The target was a KH domain-containing protein from a Candidatus Aenigmatarchaeota archaeon.

Target sequence: MQTPICEVCLKSKILCNACQAKLNERTTTKDEIEIARYIYKLSEKMKSIKDVKIVKIINSNVLIIVTGRGDAAKLVGRSGSVVKKIAKKFKKPIRILEKASTFKDFVEELIFPTSVNGINTLYRNNEEILRIRIPAVQKNHLLIKPENFSEIISSFFNKKAELVFEL

Starting minibinder sequence: NPGETPEERELRLKKEEAKEKLEASFEINLSKILAMGGTPLGNRLETALRSAAMDYFRKIDGAKSVAELERVLNQ

The two are predicted to dock like this:
């Protein structure tokens, strides 16, 4: 199983120097480490998830787990058996996503069942910002808080992004 | 654990005990180093402690028999 921290750090309560540096630099978080360690323990009992790549974990109002391509179904498990265990452990609804190859496809995964009206590029304070336009009537269908979209997008595409709700 | 031989069980339990002792020792030593503050010596000692602890953990985890584990623990 691949995660943001190395395998030995998944097996122990100790972080190696490289993984500790990621925590100090905020490339990973205490929550990401804790959740990754739990999923690793599940993988010792459940062969179906031993080869899953976990790219990012964001602990928000919803627990967001982004996997490598083709790995989301493995982390869900038969009849949701795996994702249900994770949800019970952390007492939180879970959104499992696959890392997409294009920006638009990934954004559409994040906002499902909502769809985009469009994506525009703005320049603000000499920075490129992607404005993701969605219908204002769809605002209450979003599971992920608007502020977490910027964090997720920058984690994958090294770009700043914001949601805009259109009337 | 189902399907586990008595030898496999003994190895697993001995590894768990060794890992717990290592983790407890690491916390004690880390606390002493952190009490030195953010000095260059303290930083070097922390880096060395983490490296040694992770190397030792790998040896415990990778042991294939109780005899191998006992050799690791007696170093």
């Amino acid at each position: 199983m691949q995660t943001p921290i190395c395998e030995v750090c998944l097996k122990s309560k100790i972080l190696c120097n490289a993984c500790q540096a990621k925590l100090n630099e905020r490339t990973t978080t205490k929550d990401e480490i804790e959740i990754a360690r739990y999923i690793y323990k599940l993988s010792e009992k459940m062969k179906s998830i031993k080869d899953v790549k976990i790219v990012k974990i964001i602990n928000s109002n919803v627990l967001i787990i982004v996997t490598g391509r083709g790995d989301a179904a493995k982390l869900v498990g038969r009849s949701g058996s795996v994702v249900k265990k994770i949800a019970k452990k952390f007492k939180k609804p879970i959104r499992i996503l696959e890392k997409a190859s294009t920006f638009k496809d990934f954004v559409e995964e994040l906002i499902f069942p909502t769809s985009v009206n469009g994506i525009n590029t703005l320049y603000r304070n000499n920075e490129e910002i992607l404005r993701i336009r969605i219908p204002a009537v769809q605002k209450n269908h979003l599971l992920i808080k608007p502020e977490n979209f910027s964090e997720i997008i920058s984690s994958f595409f090294n770009k700043k992004a914001e949601l805009v709700f259109e009337l | 654990n189902p399907g586990e031989t008595p030898e496999e069980r003994e190895l697993r339990l001995k590894k768990e005990e060794a890992k717990e002792k290592l983790e407890a020792s690491f916390e004690i030593n880390l606390s002493k180093i952190l009490a030195m503050g953010g000095t260059p010596l303290g930083n070097r000692l922390e880096t060395a402690l983490r490296s040694a602890a992770m190397d030792y953990f790998r040896k415990i985890d990778g042991a294939k028999s109780v005899a191998e584990l006992e050799r690791v623990l007696n170093q």

Every structure here, and every gain, loss or lack of change in binding, came from computation rather than measurement.

## Mutant 1

Per the model, L22->V/F26->W/R50->I probably lowered affinity for the target. In the starting design, which served as the current lead, L22 and F26 on the binder's first helix lay against target I14, L22 only lightly. R50, on the second helix, hydrogen-bonded to the target's L15 backbone and Q20 while resting against N17. Isoleucine cannot make those side-chain bonds, but the mutant could not be placed reliably, so the cause remained uncertain.

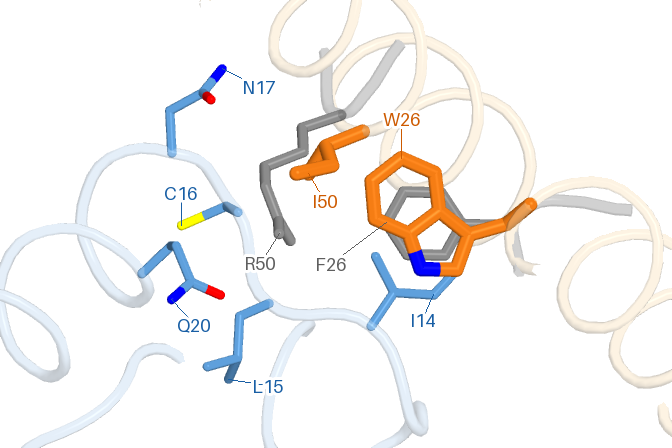
R50->I and F26->W laid onto the earlier pose near target I14, L15, N17 and Q20, with old side chains gray, new ones orange and target residues blue. Dashes in these pictures mark polar contacts in a single prediction; only those that persist from model to model count as bonds in the text.

## Mutant 2

With L22->N/T47->S/D61->R, the binder's predicted hold on the target loosened. On the second helix, T47 had touched target N17 and bonded to it through the backbone, while D61 had formed a salt bridge with target K11. No dependable complex emerged. Arginine would put a positive charge beside that lysine, and asparagine a polar group near the target's greasy I14, so either could have contributed.

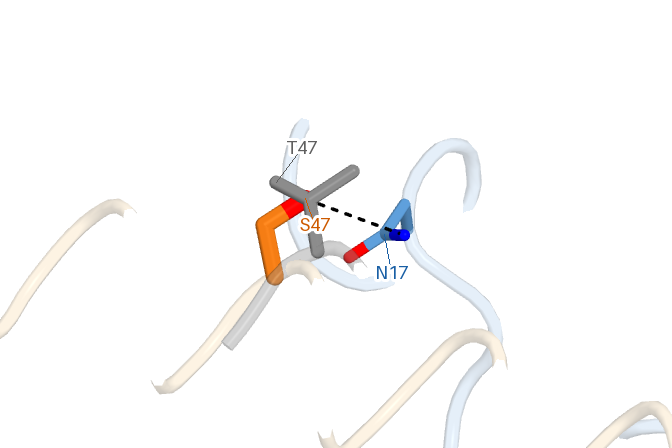
T47->S beside target N17.

## Mutant 3

For the A53->L variant, the computed binding affinity declined. The binder's A53, on the second helix, had just grazed target I14. Leucine might have extended that hydrophobic contact, yet the model no longer settled on a binding arrangement. I would infer that there was too little room for a larger side chain.

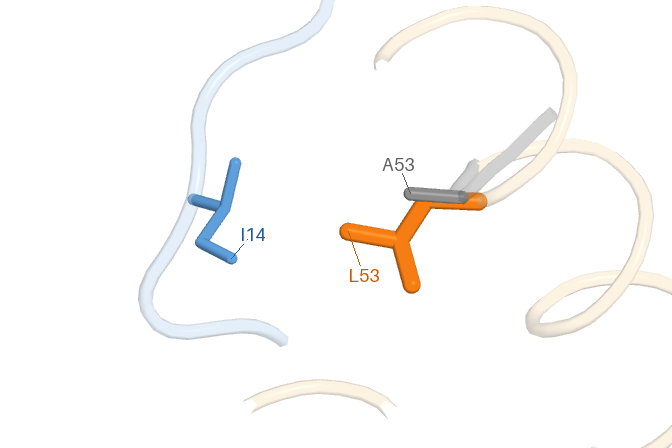
A53->L beside target I14.

## Mutant 4

The model suggested that F26->I/T47->N/R50->E reduced affinity. These substitutions removed the binder's aromatic ring from beside target I14, altered the side chain against target N17, and reversed the charge at position 50. Glutamate cannot donate hydrogen bonds as arginine did to the target's L15 backbone. That was a plausible cost, though without a trustworthy structure the three effects could not be separated.

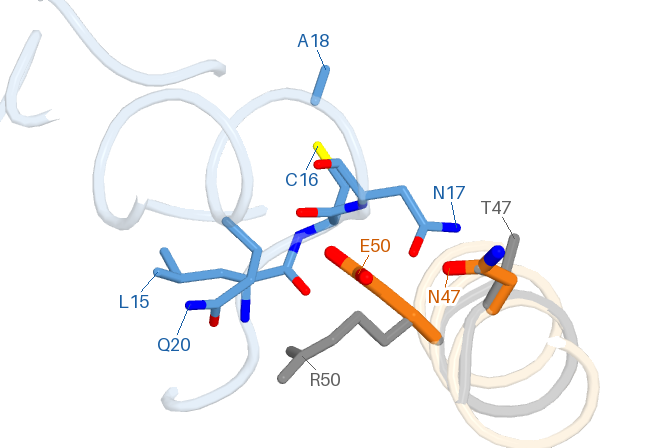
R50->E and T47->N laid onto the earlier pose near target L15, C16, N17 and Q20.

## Mutant 5

With E17->A/K19->Q, the modelled hold on the target tightened. Both positions lay on the binder's first helix, and neither made a lasting contact with the target before or after, so the contacts did not explain the gain. Alanine favors helices, which might have helped indirectly, but neither substitution was tested alone. This mutant became the current lead.

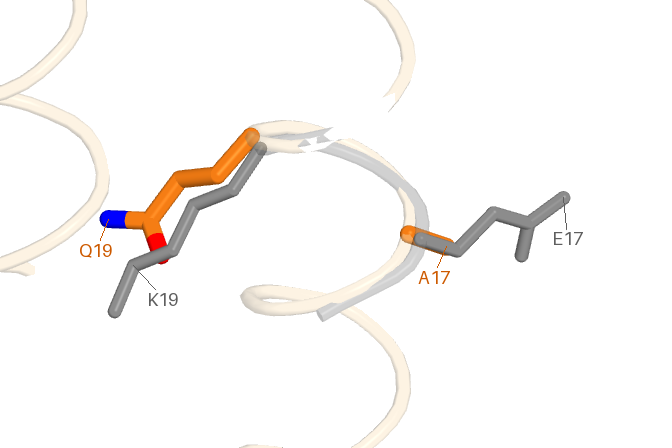
E17->A and K19->Q, with no target residue close enough to be drawn.

## Mutant 6

For the L22->P/E23->Q/F57->A variant, predicted affinity fell sharply. The binder's E23, on the first helix, had hydrogen-bonded to the backbone of target K13 and touched K13 and I14. Its F57, on the second helix, had lain against target K11 and S12. The mutant had no convincing placement. Proline tends to disrupt a helix and alanine gives up the whole ring, so there was more than one likely cause.

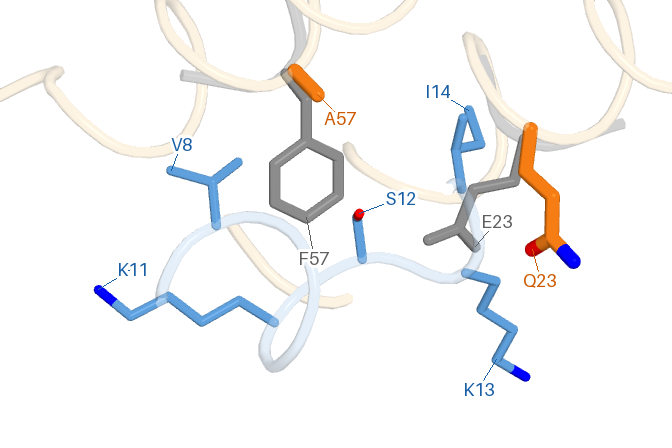
E23->Q and F57->A near target V8, K11, S12, K13 and I14.

## Mutant 7

According to the model, L41->A probably left affinity about where it was. Neither leucine nor alanine at this position on the binder's second helix kept in touch with the target, which fitted the neutral result. The substitution was not carried forward.

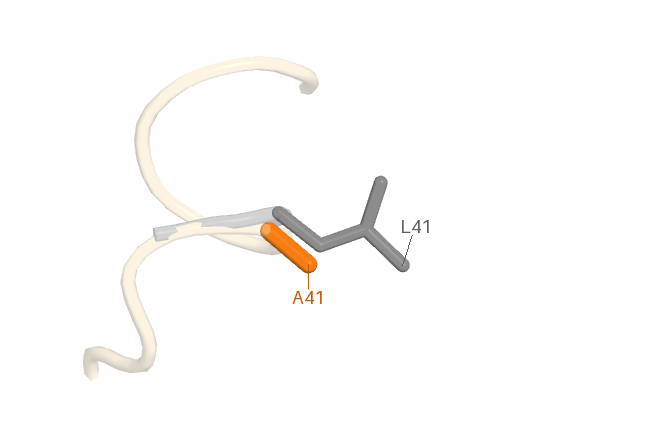
L41->A, with no target residue close enough to be drawn.

## Mutant 8

With E23->I/E46->D/T47->I, the binder's computed grip weakened. I23 still touched target K13 and I14, but its hydrocarbon side chain could not keep the hydrogen bond to the K13 backbone. On the second helix, E46 had brushed target N17 and Q20, whereas the shorter D46 brushed only N17. I47 preserved both the contact and the backbone bond with N17. The missing bond at position 23 was the clearest suspect, though it was not isolated.

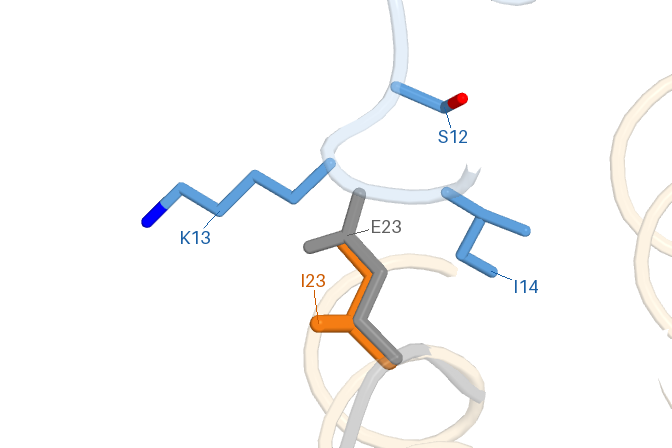
E23->I near target S12, K13 and I14.

## Mutant 9

For the R58->M variant, the predicted binding affinity improved. Both arginine and methionine at this position on the binder's second helix rested against target V8. Valine offers only a hydrophobic surface, so a flexible, uncharged side chain probably suited it better than one ending in a positive charge. R58->M joined E17->A/K19->Q in the current lead.

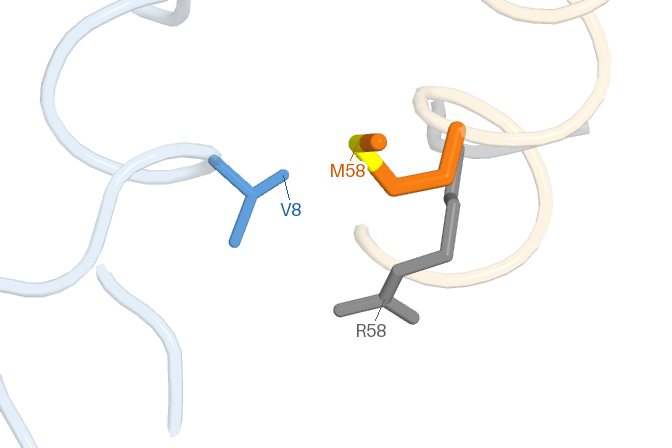
R58->M beside target V8.

## Mutant 10

Per the model, F26->L/M54->D probably lowered affinity a great deal. In the current lead, M54 reached from the second helix to target V8, C9, I14, L15 and C16, while F26 met I14. The mutant yielded no reliable complex. Burying aspartate's charge against that largely nonpolar patch would be costly, although losing the ring at position 26 may also have mattered.

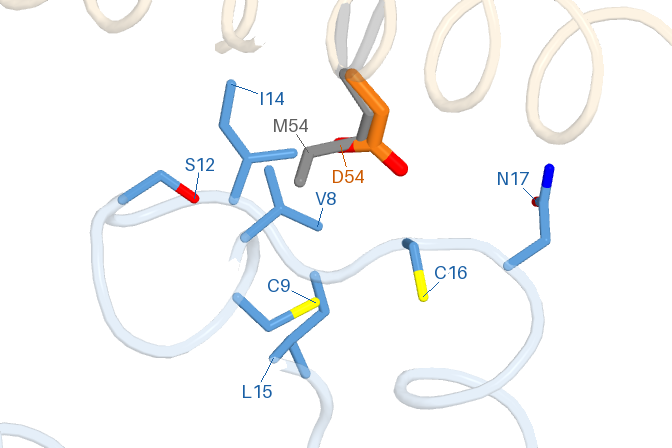
M54->D laid onto the earlier pose near target V8, C9, I14, L15 and C16.

## Mutant 11

With R50->Y/A53->G/D61->A, the predicted hold loosened greatly, and the binder's position became uncertain. Tyrosine was unlikely to reproduce arginine's bonds to target L15 and Q20. Glycine removed the methyl group near target I14 and tends to destabilize helices, while alanine could form no salt bridge with target K11. Any of these could have played a part.

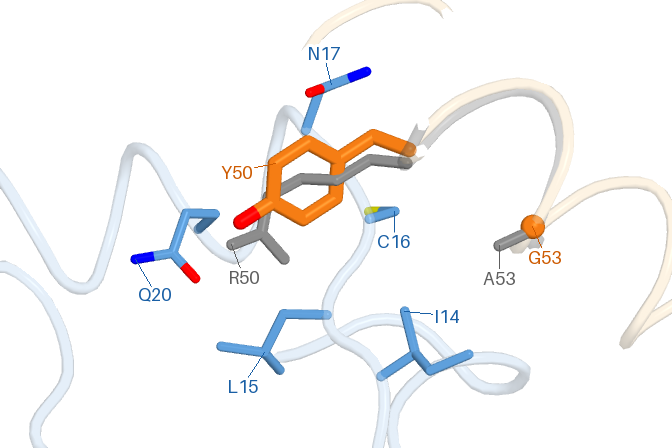
R50->Y and A53->G laid onto the earlier pose near target I14, L15, N17 and Q20.

## Mutant 12

For the R50->Q variant, modelled affinity dropped steeply. This time the binder's arginine was changed alone, and that was enough to leave the model without a credible complex. Glutamine can donate hydrogen bonds, but it is shorter and uncharged. Engaging the target's L15 backbone and Q20 together apparently called for arginine's reach and broad guanidinium group, consistent with the earlier substitutions here.

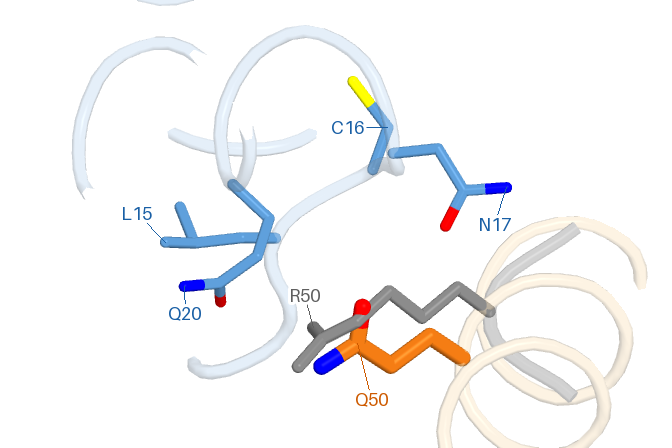
R50->Q near target L15, C16, N17 and Q20.

## Mutant 13

The model indicated that F57->H cut affinity substantially. Histidine touched target K11 and S12, as phenylalanine had, while the binder's M54 lost contact with target C9. That modest rearrangement hardly accounted for so large a drop. Perhaps the smaller, more polar ring was a poorer partner for the hydrocarbon stretch of the lysine side chain.

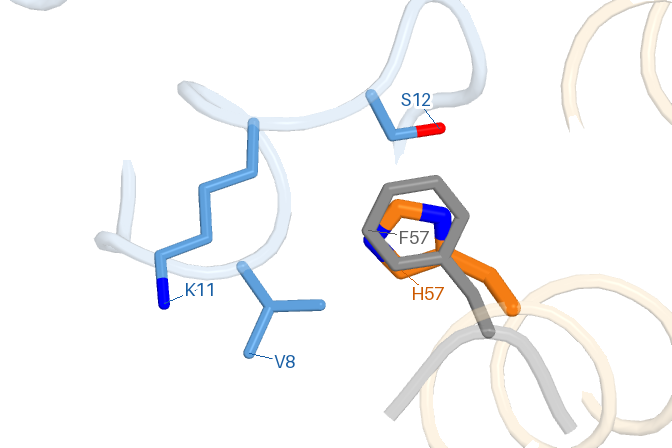
F57->H near target V8, K11 and S12.

## Mutant 14

With R50->A/M54->L, the computed hold became far looser, and no dependable structure was obtained. Alanine stripped away the binder's side-chain bonds to target L15 and Q20. Branched leucine might also have fitted differently from methionine against target V8, I14 and C16. Since replacing R50 alone had already been very costly, this result said little about position 54.

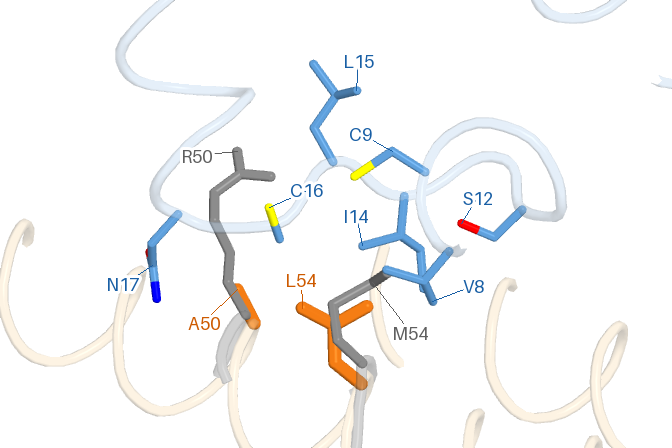
M54->L and R50->A laid onto the earlier pose near target V8, I14, L15, C16 and N17.

## Mutant 15

For the S51->K variant, predicted affinity went down. Serine, on the binder's second helix, had hydrogen-bonded to target N17, whereas lysine made only glancing contact with it. The lost bond may have contributed, as may the difficulty of accommodating a long, charged side chain where a small one had been.

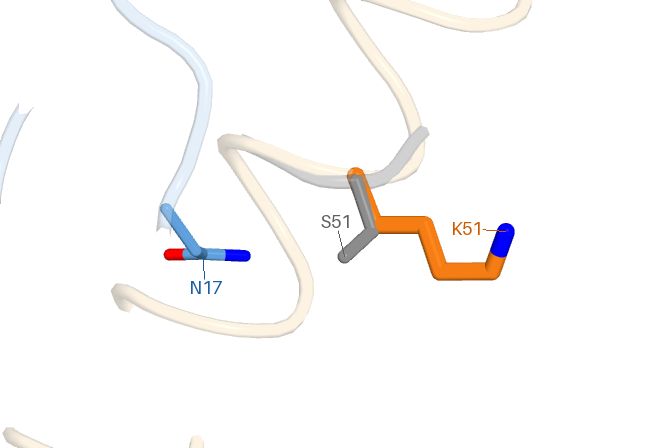
S51->K beside target N17.

## Mutant 16

Per the model, F57->T probably weakened binding. Threonine touched target V8 but gave up phenylalanine's contacts with K11 and S12. Elsewhere, the binder's A53 settled against target I14, and its M54 lost target C9. A short, partly polar side chain seemed unable to cover the surface that the ring had occupied.

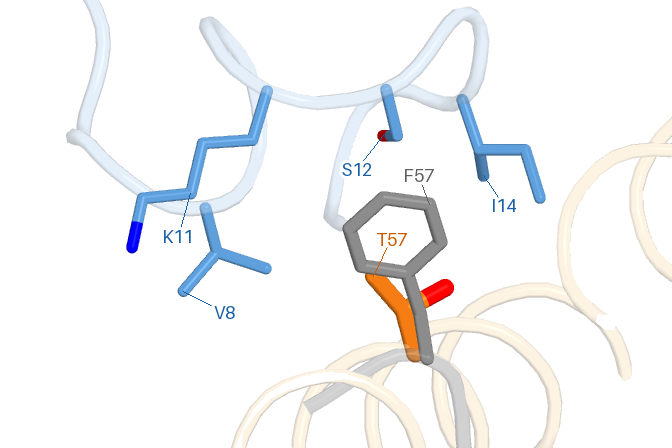
F57->T near target V8, K11, S12 and I14.

## Mutant 17

With Q19->V/S25->A/M54->A, the predicted hold on the target tightened. Positions 19 and 25, on the first helix, had no steady contact with the target before or after. A54 only skimmed target V8, I14 and C16, in place of methionine's extensive packing. Meanwhile, the binder's L22 and A53 closed onto target I14, and R50 gained contact with target C16. Binder E23 lost its contact with I14, and S51 its hydrogen bond to target N17, so that bond was evidently dispensable.

A smaller residue at position 54 may have let the helices seat more snugly, but no substitution could be credited alone. All three were carried into the current lead.

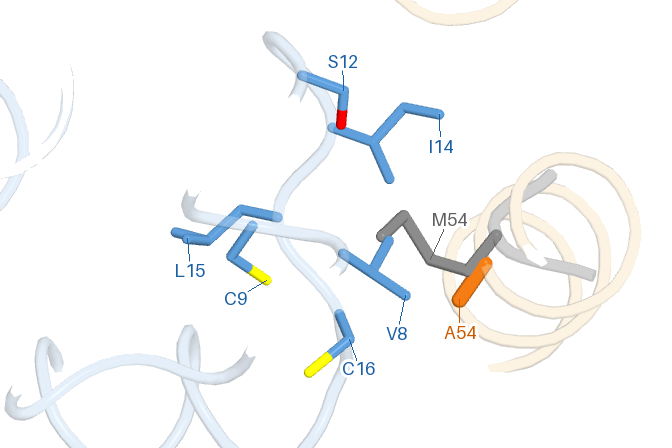
M54->A near target V8, C9, I14, L15 and C16.

## Mutant 18

For the F57->M variant, the computed binding affinity declined. In the current lead, F57 lay against target V8, K11 and S12, and methionine reached the same residues, so the contacts alone did not explain the loss. Taken with the histidine and threonine mutants, this suggested that a large, rigid, nonpolar ring suited the site better than a flexible chain or a polar group.

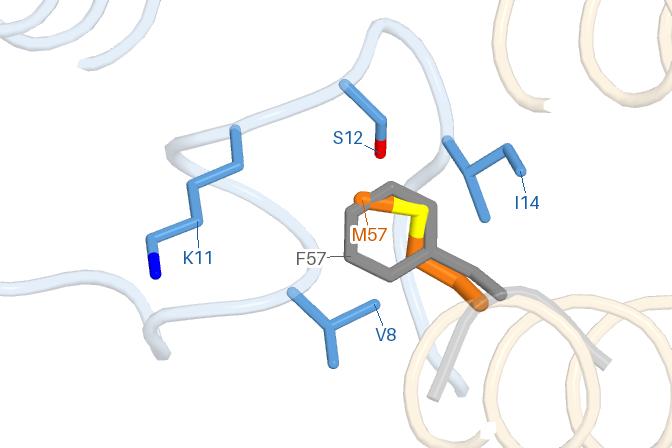
F57->M near target V8, K11, S12 and I14.

## The resulting design

The best design overall was mutant 17, which differed from the start by E17->A/K19->V/S25->A/M54->A/R58->M. It was predicted to bind far better than the starting design, and its interface was modelled with confidence.

Final sequence: NPGETPEERELRLKKEAAVEKLEAAFEINLSKILAMGGTPLGNRLETALRSAAADYFMKIDGAKSVAELERVLNQ

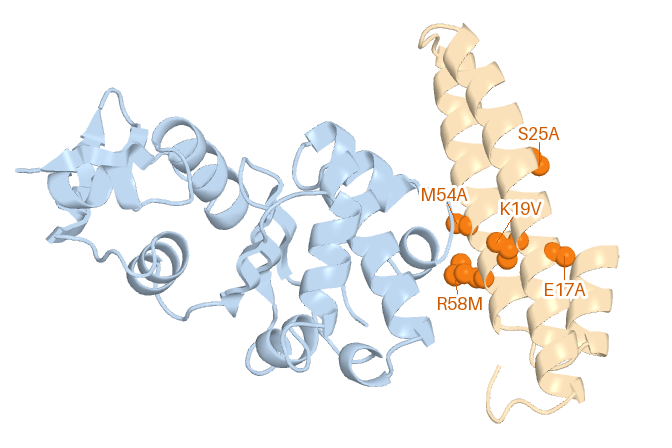
The whole final complex, with the target pale blue, the binder pale orange and the side chains that differ from the start as orange spheres.

## What the target wanted

The predictions favored a binder that combined hydrophobic cover for target V8 and I14 with hydrogen bonds to the loop backbone at K13 and L15. The clearest requirements were the binder's R50, bonding to target L15 and Q20, and its F57, lying across target V8, K11 and S12. Every mutant that replaced either fared worse. Methionine was preferred to arginine at binder position 58, beside target V8.

Around target I14, the favored arrangement was the binder's nonpolar L22 and F26 with a small A53. Alanine also served at position 54, though it arrived with other substitutions. Binder E23 bonded to the target's K13 backbone, T47 bonded through its own backbone to target N17, and D61 paired with target K11 despite lying near the like charge of target E7. The case for L22, E23, F26, T47 and D61 was less direct, since they were only ever changed in combination.

The predictions argued against replacing R50 or F57, adding bulk at position 53, or putting lysine at 51. More tentatively, they disfavored a negative charge at 54, proline at 22, and giving up the acidic side chains at 23 and 61.